Mutating a minibinder against TrmO

The target is the gammaproteobacterial tRNA (N6-threonylcarbamoyladenosine(37)-N6)-methyltransferase TrmO: MIDKTDSLLKIIGVVHSSLKTTQDPPVQGKHKMQEATLEIFPEYCLGLTGMQDMKQLVVLYWLHRADREVLRVYPGGDRNKEMIGVFRNRSPLRPNPIGISRVELLEVGVNDLHVRGLDAIDGTPIIDLKSPISNTGG

The starting binder is: MSEEELERLMEKGARNPELFIRAAAYLAYEIRTGKEPIARFAARLIAKYSRIIRRVKRDPEGRRRLREAQRESRAEGGSPSIRELARRYLRR

The predicted pose of the binder on its target:
Amino acid sequence: MIDKTDSLLKIIGVVHSSLKTTQDPPVQGKHKMQEATLEIFPEYCLGLTGMQDMKQLVVLYWLHRADREVLRVYPGGDRNKEMIGVFRNRSPLRPNPIGISRVELLEVGVNDLHVRGLDAIDGTPIIDLKSPISNTGG
Amino acid sequence: MSEEELERLMEKGARNPELFIRAAAYLAYEIRTGKEPIARFAARLIAKYSRIIRRVKRDPEGRRRLREAQRESRAEGGSPSIRELARRYLRR
């Protein structure tokens, strides 16, 4: 039997951004120049060891306002289409609403990171940071 | 810098914003290099003083000064400026 408390995610930090809601900015995919600060809670700051030489970073963040009971959605919100399962879709409505972005790492600060290209809004919880996987090795 | 000296600088810095900012920047430097045991000790101090660090970061001038101090610490491992601060504030 799996102990569910051993499965709980740890929120490691929070996003600070000028993006406040979906009305900022209106154009999808145009967050390349958007800068943000990733605050890392003090208990996790040893995780920043060795990051000073990184140029890019993968940020996993939590879309904490999503309805987590949804398993099927209309594609693109189009009610004229048949519903599809959330795992066939990129909707934030899903059991674990994880956002993922590959961002530029501009600076490693005192328990924070300054990044460019993050599409998460201000206040978004951070669940993990990872080095990116290179395609040059094959 | 010894762990004891770093802790004493942070204690005195709690009432001296510029001293605090420079000491915190040095702690961040030690965490980034990962040298044990000082990196783990620095992480504990960041956690211990997290409320003050957050207060500094909420002030735009404090945030700017902190980033500037971090660049200084990186340049020569922070040694000249942090050792000067230790000489000034810990000789007593």

Every structure and binding outcome here comes from prediction, with nothing measured.

Q: Say whether the binder mutations A43->F and Q70->M raise predicted binding.

A: They don't; they lower it. In the starting binder, A43 on helix 3 rests against target L46, and Q70 on helix 4 hydrogen-bonds to the backbone of target V108 and V110. Phenylalanine may be too bulky, and methionine cannot replace those bonds, but the variant cannot be placed reliably enough to check. The starting design remains the template for further mutations.

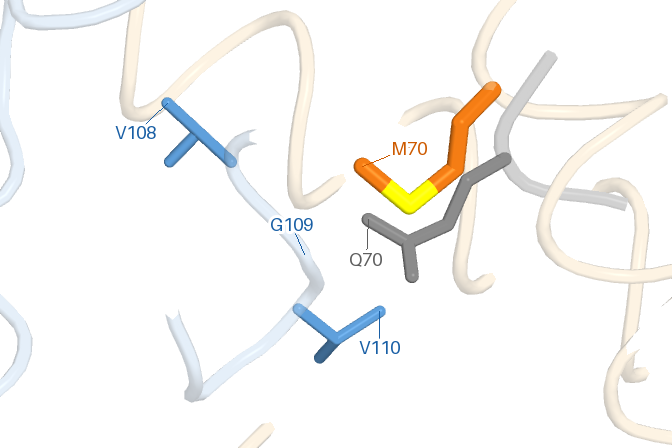
Q70->M near target V108, G109 and V110, with the old side chain gray, the new one orange and target residues blue. These views use one predicted model apiece and draw its polar contacts as dashes; only those that persist from model to model count as bonds in the text.

Q: Would Y26->W with R32->N disrupt predicted binding?

A: No, the pair greatly enhances it. Both sit on helix 2, where position 26 makes no lasting target contact before or after. N32 keeps arginine's backbone bond to target G50 and adds hydrogen bonds to the backbone of target G50, M51 and Q52, plus the Q52 side chain. A short amide seems to suit this loop, though W26 may contribute indirectly. This variant becomes the template.

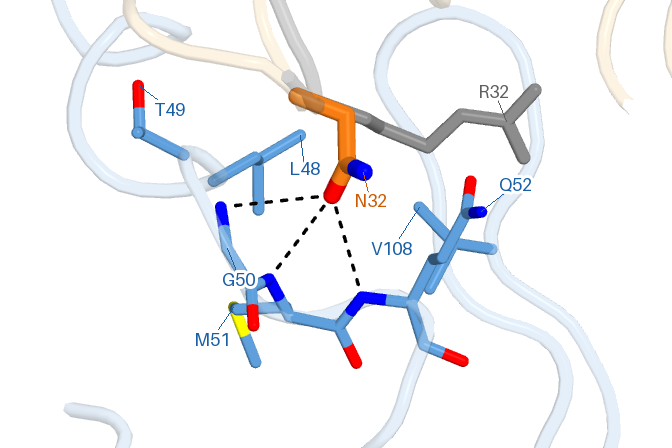
R32->N beside target G50, M51, Q52 and V108.

Q: Does the variant with L66->M and Q70->Y represent an improvement in modelled binding?

A: No, a regression. On helix 4, M66 touches target V110 as leucine did. Y70 reaches target V108 and hydrogen-bonds to target Q52, while binder N32 loses two bonds to the target backbone at G50 and M51. The large ring may gain its contacts at asparagine's expense.

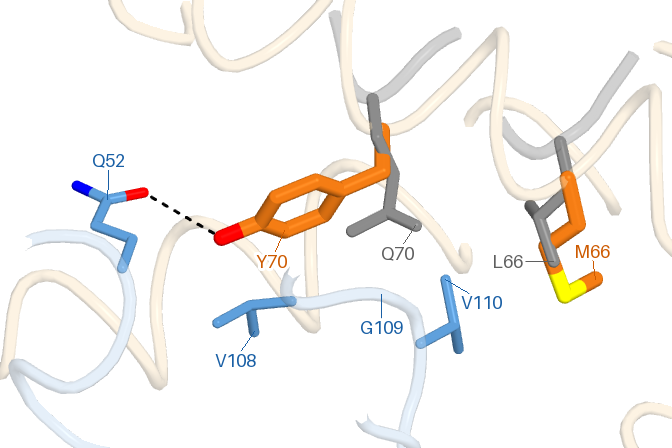
Q70->Y and L66->M with target Q52, V108, G109 and V110.

Q: Say whether N32->Q with I46->V raises computed binding.

A: It doesn't; binding is about flat. The longer Q32 trades asparagine's added loop bonds for one to the backbone of target V108. On helix 3, V46 keeps contact with target C45 and N111 and adds V110. A loss and a gain may cancel, and the template stands.

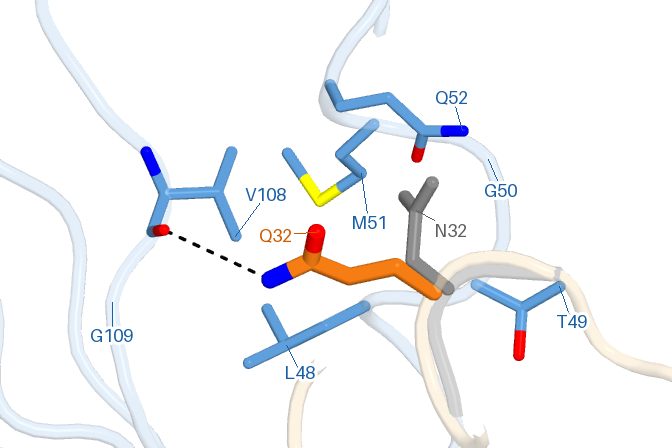
N32->Q among target G50, M51, Q52 and V108.

Q: Would I46->V with A47->K be expected to disrupt binding?

A: No, predicted binding improves. V46 again picks up target V110, this time with binder N32 in place. Next door, K47 lies against target P42, which alanine hardly reached. Either gain in packing could help, despite a lost salt bridge between binder R54 and target E39. Both mutations join the template.

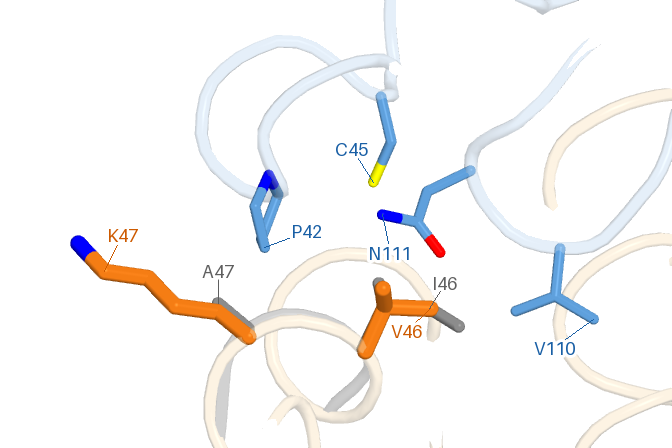
I46->V and A47->K with target P42, C45, V110 and N111.

Q: Is the variant with I53->V and K57->R an improvement in predicted binding?

A: No, a large regression. On helix 3, the shorter V53 nearly loses touch with target V110. R57 forms a salt bridge with target E39, giving up lysine's bridge to target D112 and its bond to the V110 backbone. Both mutations loosen contact around target V110, so either could be responsible.

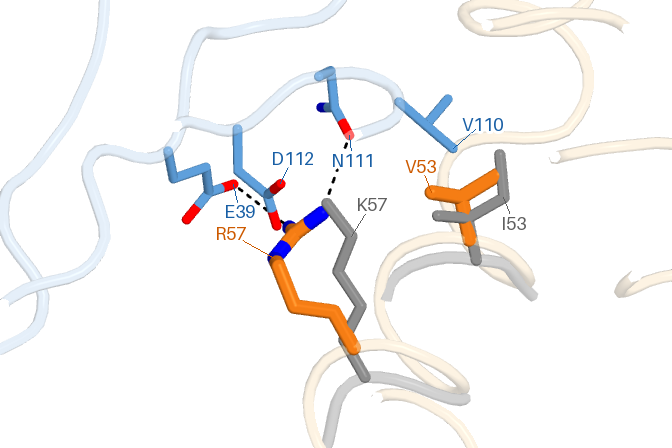
K57->R and I53->V with target E39, V110, N111 and D112.

Q: Say whether N32->Q with V56->I raises modelled binding.

A: It doesn't; it lowers it. Position 56 on helix 3 stays clear of the target, while Q32 again forfeits asparagine's added bonds to the target's G50 to Q52 backbone. Binder V46 also slips off target V110. Glutamine's extra carbon probably carries the amide past its partners.

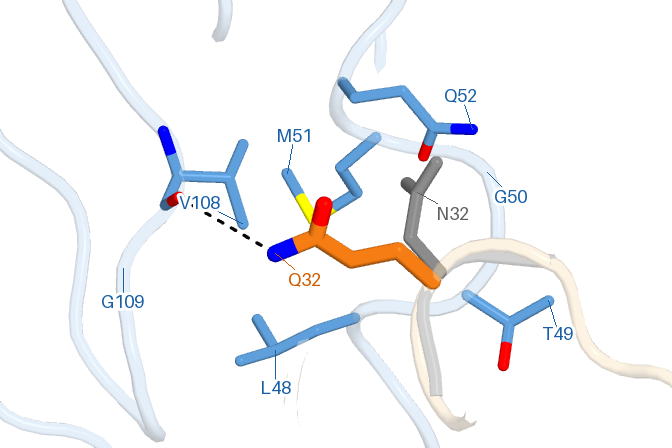
N32->Q near target G50, M51, Q52 and V108.

Q: Would I53->V with R63->E disrupt computed binding?

A: Yes, it weakens. V53 again only grazes target V110. On helix 4, R63 hydrogen-bonded to target T37 and paired with target D112, whereas glutamate puts a negative charge beside that aspartate. Repulsion and poorer packing are both plausible causes.

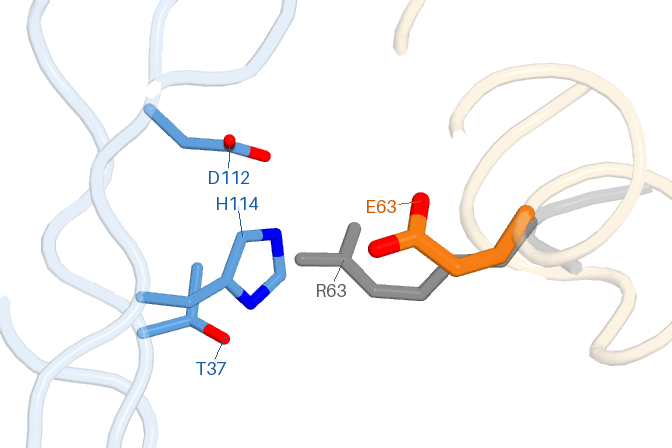
R63->E facing target T37, D112 and H114.

Q: Does the variant with I31->N and R40->F improve predicted binding?

A: No, it is a severe regression. In the template, I31 on helix 2 sits against target C45, with a backbone hydrogen bond to target T49, and R40 on helix 3 leans on target L46. Making position 31 polar may spoil a hydrophobic contact, but without a trustworthy model of this complex the cause stays open.

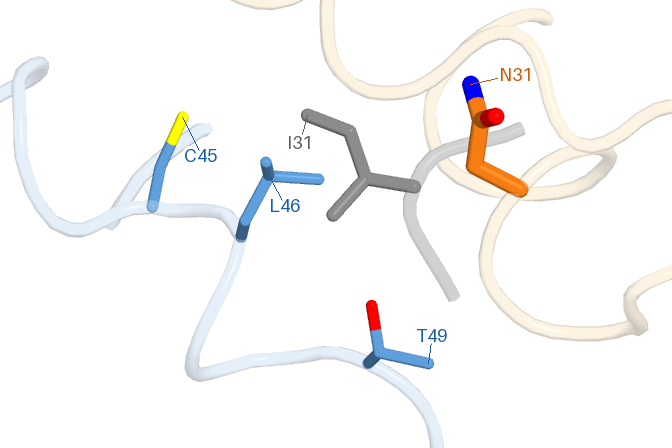
I31->N near target C45, L46 and T49, with the variant laid onto the template's pose.

Q: Say whether M10->F with Q70->I raises predicted binding.

A: It does. Position 10 on helix 1 has no stable target contact either way. In the template, Q70 has already lost its original hydrogen bonds and simply touches target G109, as I70 now does. A nonpolar side chain may suit that role better, but the contacts don't explain the gain or say which mutation earns it. Both enter the template.

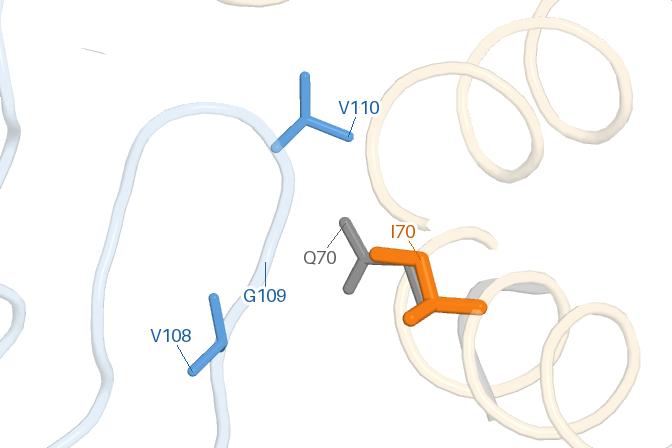
Q70->I beside target V108, G109 and V110.

Q: Would T33->V with K57->H disrupt modelled binding?

A: Yes, badly. On helix 2, V33 loses threonine's faint contact with target T49. H57 drops lysine's hydrogen bonds to target V110 and N111 and lies against target H16, E39 and D112, hydrogen-bonding to the last. Binder N32 and L66 each lose a contact too, suggesting a wider shift that this variant alone cannot pin on either mutation.

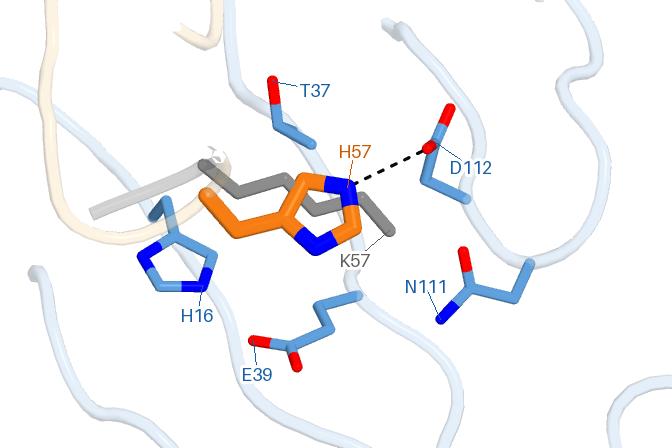
K57->H with target H16, E39, N111 and D112, the old binder laid onto the new pose.

Q: Does the variant with K57->H and G62->A represent an improvement in computed binding?

A: No; it is neither clearly better nor worse. Position 62 on helix 4 remains off the interface. Here H57 keeps the bond to the backbone of target V110 and replaces the salt bridge to target D112 with a hydrogen bond. Histidine seems tolerable, which casts suspicion on T33->V, or that particular pairing, in the previous variant.

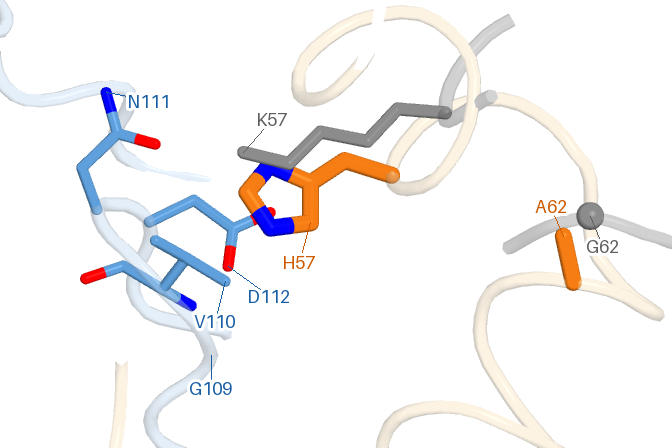
K57->H and G62->A with target V110, N111 and D112.

Q: Say whether K47->D with I53->A raises predicted binding.

A: It doesn't; it lowers it sharply. The template's K47 and I53 cover target P42 and V110, respectively. Both replacements offer less hydrocarbon to these nonpolar residues, a likely cost, though the variant's placement is too uncertain to show new contacts.

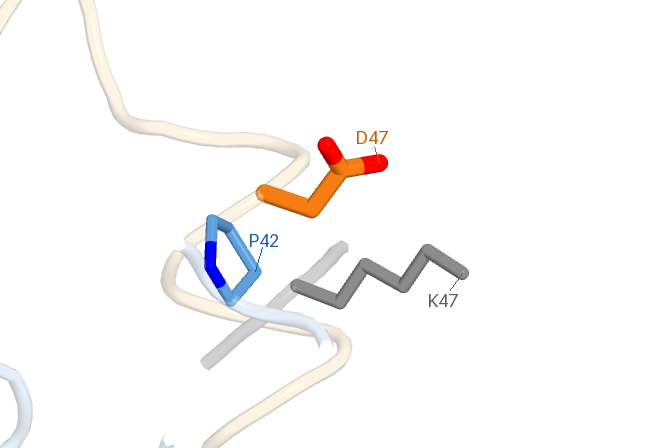
K47->D next to target P42.

Q: Would K57->H with A75->E disrupt modelled binding?

A: No, it looks undisturbed. Neither residue at position 75 on helix 4 holds a target contact. H57 again hydrogen-bonds to target V110 and D112, apparently enough to stand in for lysine. The template is unchanged.

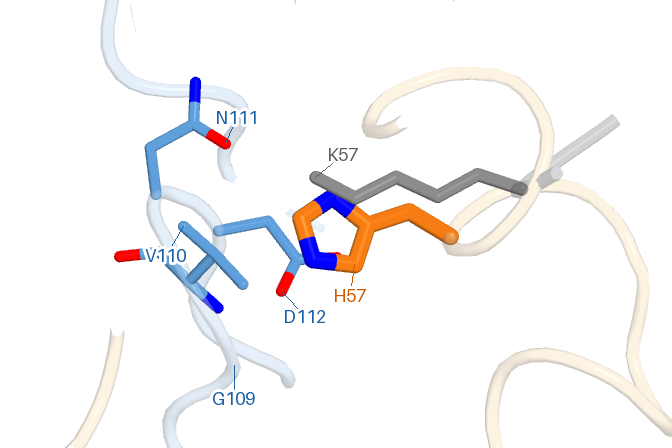
K57->H beside target V110, N111 and D112.

Q: Is the variant with A24->L and R67->E an improvement in predicted binding?

A: No, a regression. L24 on helix 2 merely brushes target V110, as alanine did. On helix 4, E67 turns a salt bridge with target E107 into a meeting of like charges, the likelier cause.

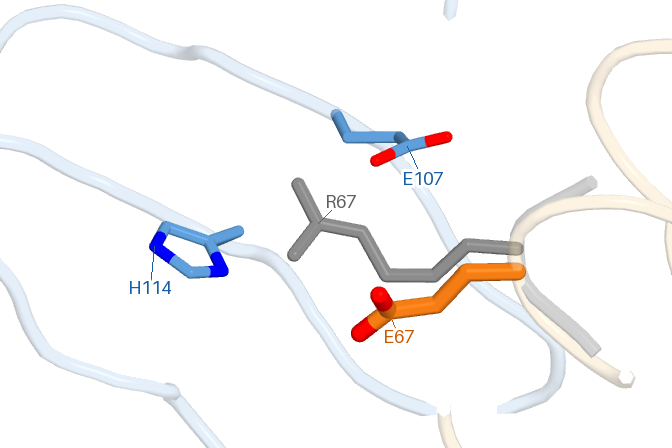
R67->E facing target E107 and H114.

Q: Say whether I52->Q with K57->H raises computed binding.

A: It doesn't; binding stays about level. Position 52 on helix 3 does not engage the target, and H57 again bonds to target V110 and D112. Binder R63 takes over from R71 in pairing with target E107, with no evident net benefit.

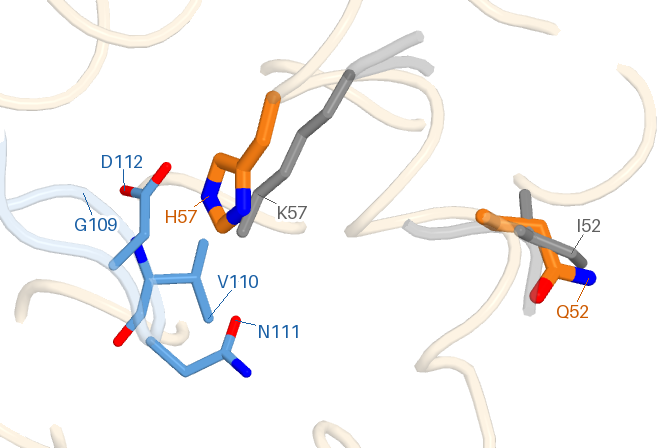
K57->H and I52->Q with target V110, N111 and D112.

The best design carries M10->F, Y26->W, R32->N, I46->V, A47->K and Q70->I, and is predicted to bind far better than the start, with a confidently modelled interface: MSEEELERLFEKGARNPELFIRAAAWLAYEINTGKEPIARFAARLVKKYSRIIRRVKRDPEGRRRLREAIRESRAEGGSPSIRELARRYLRR

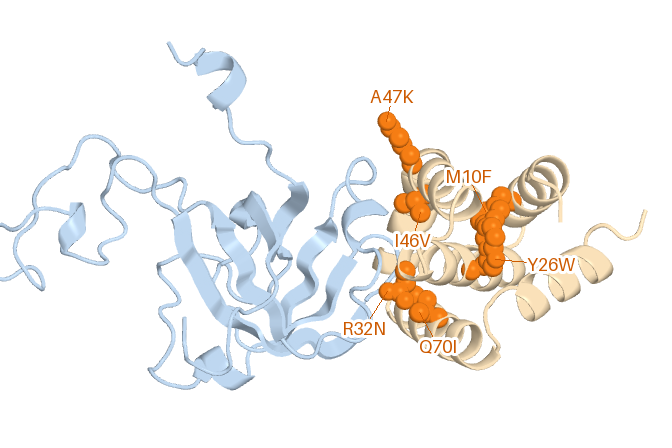
The final complex, with the target pale blue, the binder pale orange and mutated side chains as orange spheres.

The predictions favor a binder that holds two target loops, though paired mutations leave each residue's share an inference. For target G50 to Q52, they prefer the short amide of binder N32 over glutamine or arginine. Around target G109 and V110, they favor nonpolar binder residues V46, I53, L66 and I70, with K57 bonding to the target's V110 backbone and D112; histidine can usually substitute there. Binder I31, A43 and K47 cover target C45, L46 and P42, while positive R63 and R67 suit the acidic target D112 and E107.

They disfavor acids at binder positions 47, 63 and 67 and anything smaller than isoleucine at 53. Variants with asparagine at 31, valine at 33, phenylalanine at 40 or 43, arginine at 57, or methionine or tyrosine at 70 are also predicted to lose ground.